# Reshaping a minibinder for a dihydrodipicolinate reductase N-terminal domain protein

The target is a bacterial protein containing a dihydrodipicolinate reductase N-terminal domain, and its sequence here may cover only part of the protein. Its binding site combines a cluster of positive charges, several loops, and a helical patch of nonpolar and acidic side chains.

Target sequence: MSYRVIQWATGAMGKTCLRAVIDHPDLELAGLYVYNPAKVGRDAGDIARRPATGVIATNEIEAILQLEADVVLHTAQLDAPYCRHNADICRLLASGKNVISINGHSYPQFWGQEYLRAFEEACREGGSSLLGGGLNPGFITDKIATIATSICLDIEHIEVTETIDCRIMQNPDYVFDMLGFGKPGDGLDPNDPTWGPAELMNGMYSEVVAHLARRLGYALQRVETDHVMYPASAAIDTSAGRIDKGGVSHTNWRWHAIVDGSRRITQSIHWIMEKAHLNDPDYTTWEVRVRGLPCIDFKIDLGLTDDHAYRTMPEQYGVAGSLVNAIPGLVEAPPGIREVPLGDLFRAPSSAAS

Starting binder, 85 residues: MTREELLKFIEEKKKEYAKAIEEAKADPDKTKKETWKLVFNGKGIIFIAEKFEKIAKTDPDVDIDELFRNLDEDLENAIDDYEGM

Co-folded model of the target and the binder:
């Protein structure tokens, strides 16, 4: 059985997804949407550095809407405000195409009932389904953290942690100007919601913790943040340049789902230039820690074998895999916002439930 | 392609995006956010070009055709992310 797939956007992540669709024997590329006018009119194979496909890139959503296809892989870049892509996603859903987004949207009612109604109405109109895919959000929270709860008699706290080694980033403008590394400790506040990175991160990851709380049946009171920056313990030489002692060397982004007045679920994301401020210097890319009965510690790294010359990061392959593998289940799902089917999970006791 | 041809291509790309950055800064019709995005992405493209230039100048054994293919892909990816905003 062949699934007809439309690729939406061809940045680095989207191009990896496009290659996965072209290379997969059970998938058929049915359309390609691009934002860059220079790509319009090019064959998808040319864009993906693959043989010709006969599918021509367009920047006209109306042309995409008229295509017959089973699913759109929506890989547009995360933007602000977080709802920036909602209108296009709704139009795709209403046209009868299922949509997998790499930017969450698994719990739109967190934003307000109007967002939920818009997606549900689009899904009803098209007989279609929406899934939030990818790694984080997606894999690490919607699957790994969620399924870990299936063995718990009690849960006091779930922490999902991602650690990103920024020492290997080479662009000094990105590292020092955008991400804020090297700035004096009183020169940048990660809790300022108007700081560009904070606006982007808060938009998506607030939904992530809210969604997990909802999925476990907790009565979510609110999402709180307490982002922290740490100073360099000594001068650090990085690929992008030198950070003086006392300059920002580590940002810990934290979002908390509050249940019964306490932090029940935390998403932490560490951007690090040194290990000095980590609780465990032998970190992995992701960790899921459950404090409960029993306690769980689930550590995950991604890698590539060293017997090939890879130019694509393991995370990009992981995102493409998560989207491609979700296609059959999404096509068969009832219309609406799809929850990843994980079976028996922890259920919040009635004292903590909504 | 020769090493000299590759270095010329890189120099032309650096000049092209340096000009684009200055035009973005000078354009009164652009918002601060639009200007920031153009300057940030343009600097990223120049950074990629300089990285490959260093390899081309310092590694006498590098496969020039392969280096160009990798450069061309990395530049295209950076340009594409720019347009996705």
């Amino acid at each position: 059985m062949s699934y007809r797939v439309i690729q939406w956007a061809t940045g680095a992540m989207g191009k990896t997804c496009l290659r996965a669709v072209i290379d997969h024997p059970d998938l058929e590329l049915a359309g390609l949407y691009v934002y860059n006018p220079a790509k319009v009119g090019r064959d998808a194979g040319d864009i993906a550095r693959r043989p010709a496909t006969g599918v021509i890139a367009t920047n006209e959503i109306e042309a995409i809407l008229q295509l017959e296809a089973d699913v759109v892989l929506h890989t547009a870049q995360l933007d602000a405000p977080y709802c920036r892509h909602n209108a296009d996603i709704c139009r795709l859903l209403a046209s009868g195409k299922n949509v997998i987004s790499i930017n969450g949207h698994s719990y739109p009612q967190f934003w307000g009932q109007e967002y939920l109604r818009a997606f549900e109405e689009a899904c009803r109109e098209g007989g279609s389904s929406l899934l939030g895919g990818g790694l984080n959000p997606g894999f690490i929270t919607d699957k790994i953290a969620t399924i870990a709860t299936s063995i718990c008699l009690d849960i006091e706290h779930i922490e999902v942690t991602e650690t990103i080694d920024c020492r290997i980033m080479q662009n000094p403008d990105y590292v020092f100007d955008m991400l804020g590394f090297g700035k004096p400790g009183d020169g940048l506040d990660p809790n300022d919601p108007t700081w560009g990175p904070a606006e982007l991160m808060n938009g998506m990851y607030s939904e992530v913790v809210a969604h997990l709380a909802r999925r476990l049946g907790y009565a979510l009171q609110r999402v709180e943040t307490d982002h922290v920056m740490y100073p360099a313990s000594a001068a650090i030489d990085t690929s992008a340049g030198r950070i003086d002692k006392g300059g920002v060397s580590h940002t810990n982004w934290r979002w908390h789902a509050i249940v019964d007045g306490s932090r029940r679920i935390t998403q932490s994301i560490h951007w690090i230039m040194e290990k000095a401020h980590l609780n465990d210097p032998d970190y992995t890319t992701w960790e899921v820690r459950v404090r409960g009965l029993p306690c769980i510690d689930f550590k995950i790294d991604l890698g590539l074998t060293d017997d090939h010359a890879y130019r694509t990061m393991p995370e990009q392959y992981g995102v493409a895999g998560s989207l491609v593998n979700a296609i059959p289940g999404l096509v068969e799902a009832p219309p609406g916002i799809r929850e990843v089917p994980l079976g028996d999970l922890f259920r919040a006791p009635s004292s903590a439930a909504s | 392609m020769t090493r000299e041809e590759l270095l010329k291509f890189i120099e032309e790309k650096k000049k092209e995006y340096a000009k684009a950055i200055e035009e973005a800064k000078a354009d009164p019709d652009k918002t601060k956010k639009e200007t920031w995005k153009l300057v940030f992405n343009g600097k990223g493209i120049i950074f990629i070009a300089e990285k490959f230039e260093k390899i081309a100048k310092t590694d006498p054994d590098v496969d020039i055709d392969e280096l160009f293919r990798n450069l061309d892909e990395d530049l295209e990816n950076a340009i594409d992310d720019y347009e996705g905003m």

Binder helix 2 begins with W36, F40 and F47 against the target stretch from Q170 to M178. The acidic helix 3 faces target K15, R19, K39, R42, R49 and R311.

All structures and effects on binding here come from computational prediction, not measurement. Each trial modifies the baseline, meaning the best design so far. Residues belong to the binder unless marked as the target's.

## Trial 1: F47→L and E83→M

What happens with leucine at 47 and methionine at 83? The variant scores far below the starting design, which remains the baseline.

F47, in helix 2, rests against target Q170, N171 and P172, while E83, in helix 3, touches target N36. Leucine may cover less surface than the flat ring, but the variant cannot be placed reliably, and either replacement could be responsible.

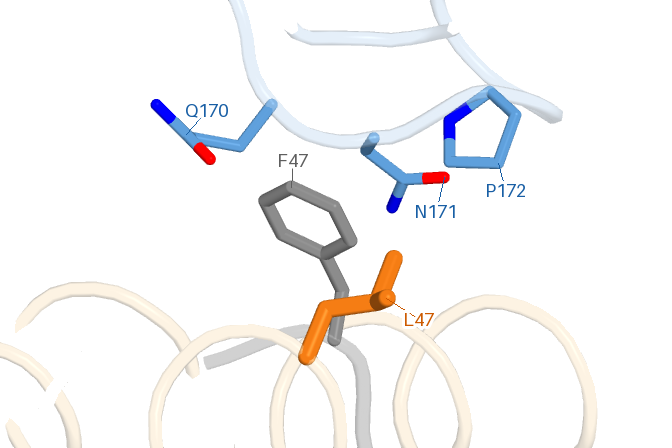
F47→L beside target Q170, N171 and P172, with the old side chain gray, the new one orange and target residues blue. Here and below, any dashes link polar atoms that lie close in one sampled model; the text goes by what most predictions agree on, which may be fewer bonds.

## Trial 2: F40→M, E83→Y and G84→S

How do methionine in helix 2 and tyrosine and serine at the end of helix 3 fare? They make a better predicted binder, which becomes the baseline.

M40 keeps the phenylalanine's contacts with target Y174 and M178 and adds target D173 and D177. Y83 spreads across target Y35, N36 and P37, where glutamate meets only the asparagine. S84 settles against target Y35, which glycine only grazes. Fuller surface coverage plausibly helps, though no single replacement can take the credit.

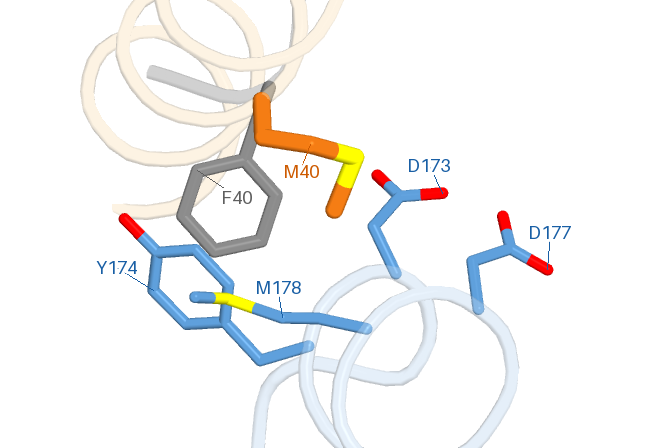
F40→M with target D173, Y174, D177 and M178.

## Trial 3: E76→Q and S84→L

Does a neutral amide at 76, with leucine at 84, change anything? The prediction is about level, and neither replacement is kept.

Q76 gives up salt bridges to target K15 and R42, stays against target K39 and hydrogen-bonds to target N36. L84 reaches beyond target Y35 to target A76 and Q77. Gains and losses may cancel, or both may be small.

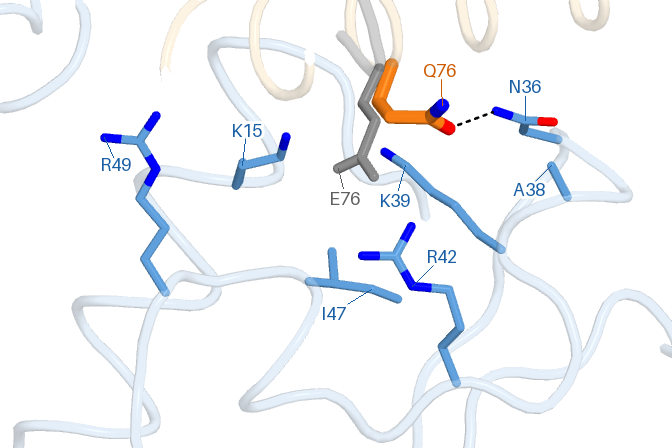
E76→Q among target K15, N36, K39, R42 and R49.

## Trial 4: Y83→L and M85→L

What do two leucines near the binder's C-terminus do? The predicted effect is positive, and both enter the baseline.

L83 retains target Y35 and N36 but lets go of target P37. L85, in the terminal loop, preserves a backbone hydrogen bond to target R84 and adds packing against target Q77. Elsewhere, N41 gains a hydrogen bond to that glutamine, W36 reaches target G196, and K33 switches its salt bridge from target E199 to D79. The benefit may come from the tail or from this wider adjustment.

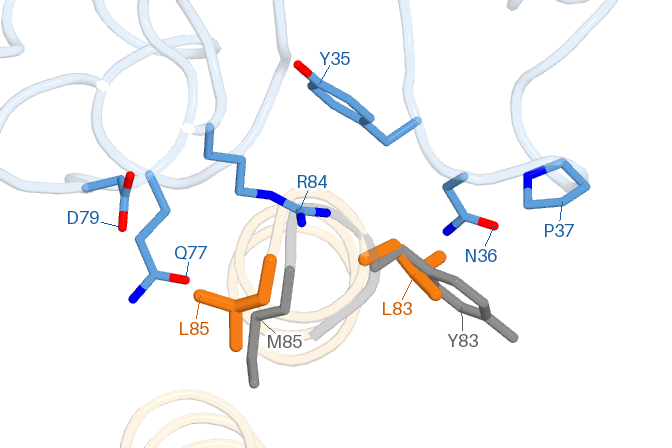
Y83→L and M85→L with target Y35, N36, P37, Q77 and R84.

## Trial 5: R69→Y, E73→R and D81→Y

How does helix 3 respond to two tyrosines and a charge reversal? The design comes out far behind in the prediction, so the baseline stands.

E73 forms salt bridges with target R19 and R311, and arginine there would probably be repelled. R69 only brushes target R49, and D81 lies against target Q77. The reversal is a natural suspect, but it is not tested alone and no dependable complex emerges.

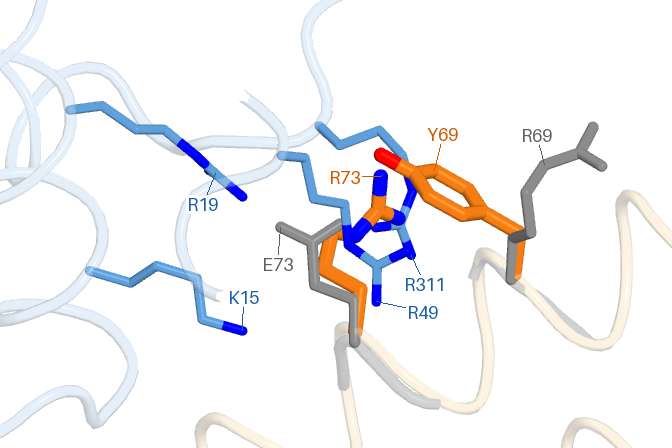
E73→R and R69→Y, laid onto the earlier design's pose, with target K15, R19, R49 and R311.

## Trial 6: K51→L, F52→Y and D74→N

What follows from changing two neighbours in helix 2 and neutralizing position 74? The result is a much poorer predicted binder and is set aside.

K51 has only a glancing contact with target Q170, and F52 has no lasting partner on the target. D74 forms a salt bridge with target R311, which the similarly shaped asparagine cannot do. Lost charge may explain the drop, although the variant's position is too uncertain to tell.

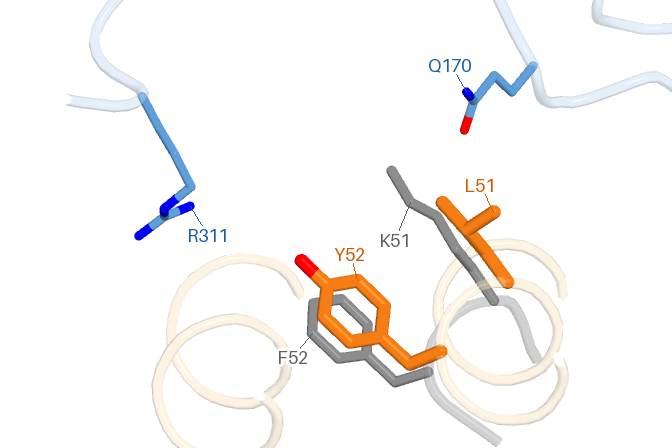
K51→L and F52→Y with target Q170 and R311.

## Trial 7: I21→V and L83→Y

What if tyrosine returns to 83 while position 21 shrinks to valine? This pair scores below the baseline and is not kept.

Position 21, in helix 1, makes no steady target contact with either side chain. Y83 regains target P37, but W36 loses target G196 and M40 loses target M178. The smaller valine might alter the binder's own packing and shift helix 2, though the contacts do not establish this.

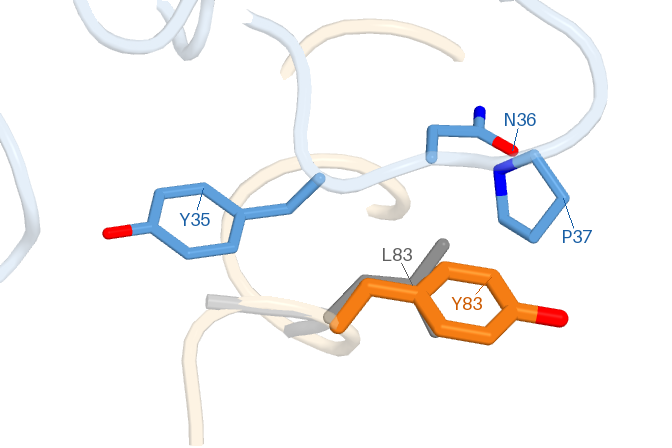
L83→Y beside target Y35, N36 and P37.

## Trial 8: D74→S and N77→L

Where do serine at 74 and leucine at 77 leave the design? It falls far behind in the prediction, and the baseline is unchanged.

N77 fits against target G11 and A12 and hydrogen-bonds to target K15. Leucine cannot make that bond, and serine lacks the charge that pairs D74 with target R311. With no credible arrangement for the variant, either loss remains a possible cause.

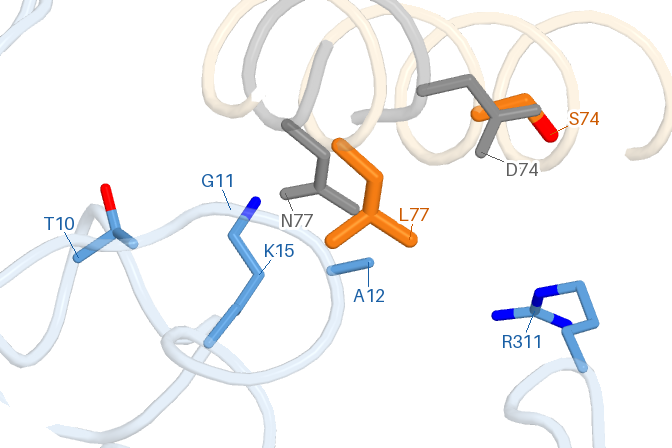
N77→L and D74→S with target G11, A12, K15 and R311.

## Trial 9: N70→E, D80→E and S84→D

What does a more acidic helix 3 bring? The predicted effect is negative, and all three replacements are dropped.

E70 loses the asparagine's contact with target R311, and the bridge from D74 to that arginine disappears too. The longer E80 keeps the salt bridge to target K39 while rearranging its hydrogen bonds around target T10, Y35 and N36. D84 gains a salt bridge to target R84, but K37 now sits near that same positive charge. The new contacts apparently fail to offset the disruption.

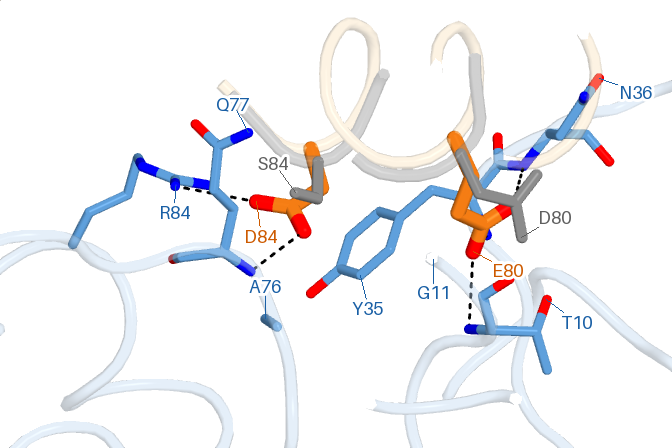
D80→E and S84→D among target T10, G11, Y35, N36, Q77 and R84.

## Trial 10: W36→E and N70→E

How does a new glutamate in each contacting helix fare? The variant scores far below the baseline and is discarded.

W36 covers target M178, G196 and P197, a largely nonpolar surface that should suit a broad ring better than a carboxylate. N70 leans on target R311. Since N70→E also appears in the milder setback of trial 9, suspicion falls on losing tryptophan, without a trustworthy structure to confirm it.

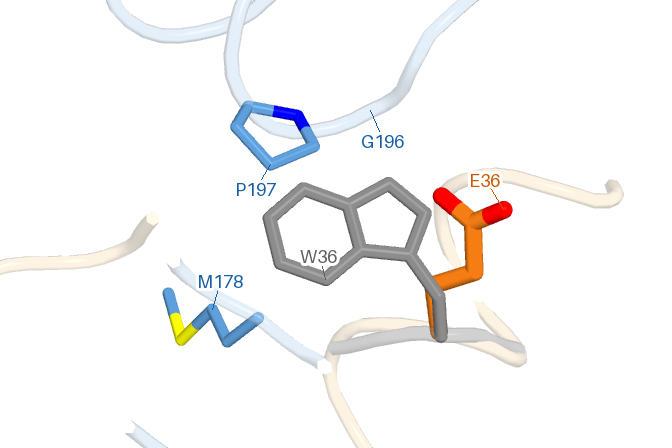
W36→E, laid onto the earlier design's pose, with target M178, G196 and P197.

## Trial 11: M40→H, E73→I and D81→S

What comes of histidine, isoleucine and serine at these positions? They give a far poorer predicted binder, so the baseline holds.

M40 lies against target D177 and M178, and D81 against target Q77. Histidine is more polar than methionine, serine is shorter than aspartate, and isoleucine cannot reproduce E73's salt bridges to target R19 and R311. Any of these could matter, and the variant's contacts are unresolved.

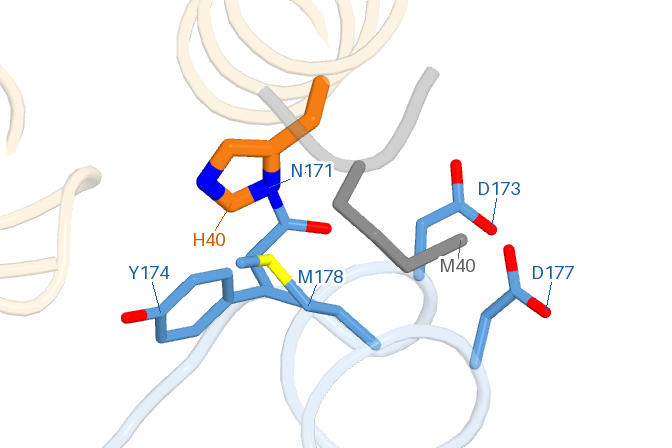
M40→H with target D173, Y174, D177 and M178.

## Trial 12: D72→N and N77→H

How do asparagine at 72 and histidine at 77 compare with the baseline? Their predicted effect is strongly negative, and neither is retained.

D72 has no steady target partner in this baseline, whereas N77 sits close to target G11, A12 and K15. A histidine ring may be too bulky there. No reliable placement supports this inference, and reduced negative charge could also contribute.

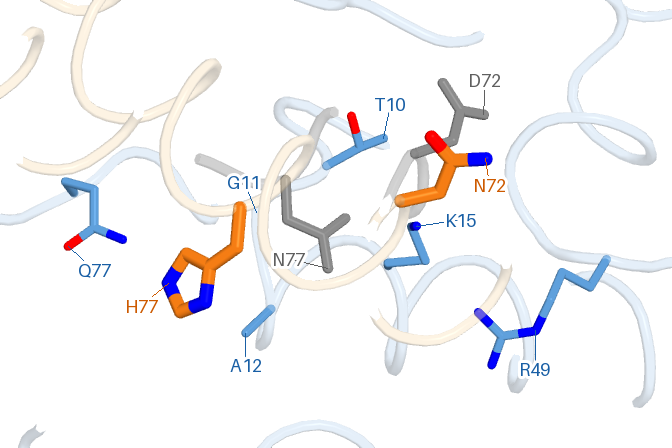
N77→H and D72→N with target G11, A12, K15 and R49.

## Trial 13: N41→A and L83→Y

What happens when tyrosine at 83 is paired with alanine at 41? The design comes out ahead in the prediction and becomes the baseline.

A41, in helix 2, gives up the hydrogen bond to target Q77, while Y83 again reaches target P37. K37 gains a hydrogen bond to the backbone of target A80, and M40 recovers target D173. Trial 7 puts the same tyrosine into the same baseline with the opposite result, so the accompanying replacement matters. Alanine may stabilize helix 2 or let it settle differently.

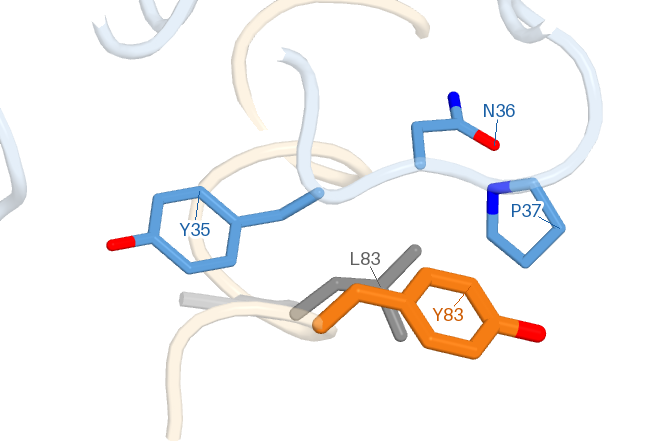
L83→Y with target Y35, N36 and P37.

## Trial 14: D80→N and Y83→L

What is the effect of an amide at 80 with leucine back at 83? The variant scores far below the baseline and is not carried forward.

D80 hydrogen-bonds to target T10 and the backbone of target N36, and forms a salt bridge with target K39. Asparagine removes the charge and turns one acceptor into a donor. Y83 covers target Y35, N36 and P37, but leucine is tolerated there in trial 4. That makes D80→N the likelier cause, though the new complex is uncertain.

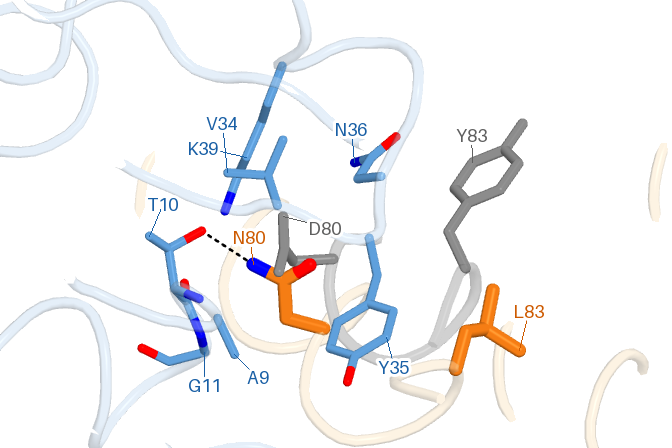
D80→N and Y83→L among target T10, G11, Y35, N36 and K39.

## Trial 15: D80→G and L85→V

How do smaller residues at 80 and 85 perform? They yield a much poorer predicted binder, leaving the baseline in place.

Glycine removes the carboxylate held among target T10, N36 and K39, and may loosen helix 3. L85 meets target R84 through its backbone, as valine could in principle. This again suggests position 80, although no convincing binding geometry is found.

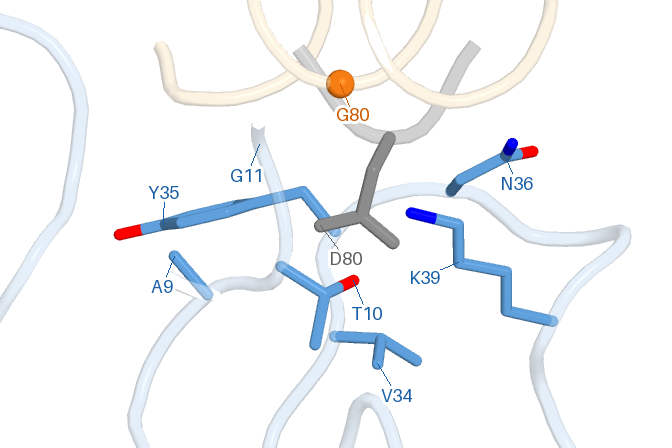
D80→G with target T10, G11, Y35, N36 and K39.

## Trial 16: M40→K, K43→N and N77→F

What if lysine moves along helix 2 and position 77 becomes phenylalanine? The predicted effect is large and negative, so the baseline stays.

M40 touches target D173 and M178, and K43 also rests on target D173. Lysine at 40 would bring charge beside the target methionine, while phenylalanine could crowd target G11 and A12 and cannot keep N77's hydrogen bond to target K15. The variant has no well-defined placement to distinguish these possibilities.

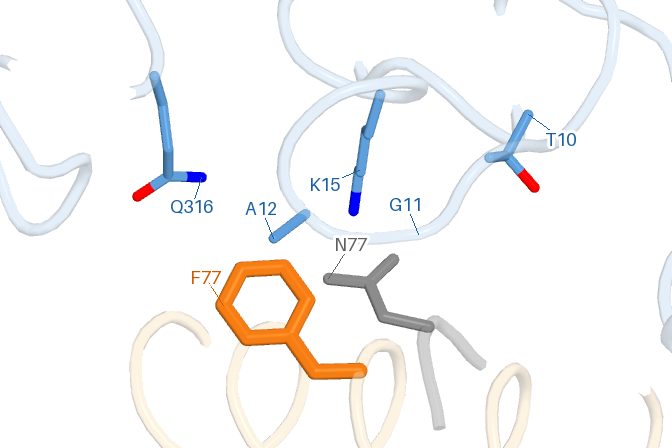
N77→F beside target T10, G11, A12, K15 and Q316.

## Trial 17: K37→G and N70→E

Where do glycine at 37 and glutamate at 70 lead? The design comes out behind in the prediction and is not adopted.

G37 loses both the salt bridge to target D79 and the hydrogen bond to target A80. E70 this time turns the asparagine's packing against target R311 into a salt bridge. That gain may be outweighed by the missing lysine or by glycine's flexibility within helix 2.

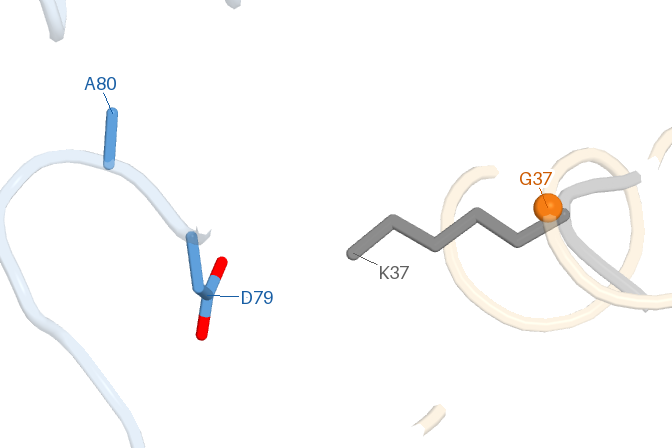
K37→G with target D79 and A80.

## The resulting design: F40→M, N41→A, E83→Y, G84→S and M85→L

The best design is that of trial 13, which builds on trials 2 and 4. It is a far better predicted binder than the start, with a confidently modelled interface.

Final sequence: MTREELLKFIEEKKKEYAKAIEEAKADPDKTKKETWKLVMAGKGIIFIAEKFEKIAKTDPDVDIDELFRNLDEDLENAIDDYYSL

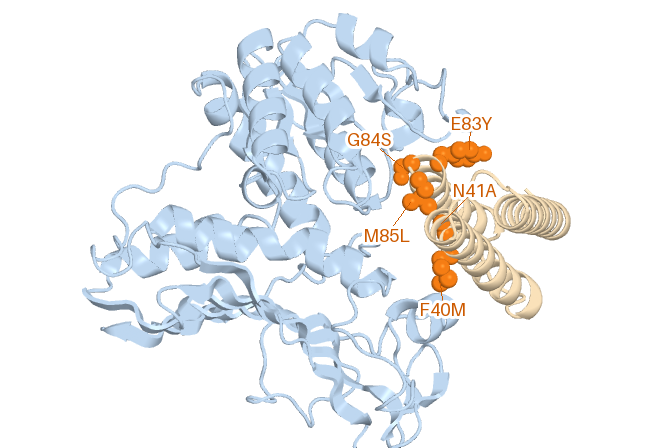
The whole final complex, with the target pale blue, the binder pale orange and side chains that differ from the start as orange spheres.

## What this target wants from a binder

The predictions favor an acidic helix 3, with E73 facing target K15, R19 and R311, D74 paired with target R311, and D80 held among target T10, N36 and K39. They also favor a compact, polar N77 against target G11 and A12. The charge at 76 appears less essential.

On helix 2, they favor aromatic W36 and flexible M40 against target M178, aromatic F47 beside target P172, and positive K37 near target D79. A small alanine at 41 accompanies the best result. The C-terminal end is more permissive: tyrosine or leucine at 83 can cover target Y35 and N36, depending on the other replacements, with serine at 84 and leucine at 85 completing the preferred tail.

The predictions disfavor designs that remove the negative charge at 73, 74 or 80, put bulkier side chains at 77, introduce charge at 36 or 40, or give up F47 or K37. Because every trial combines replacements, these preferences for individual positions remain inferences.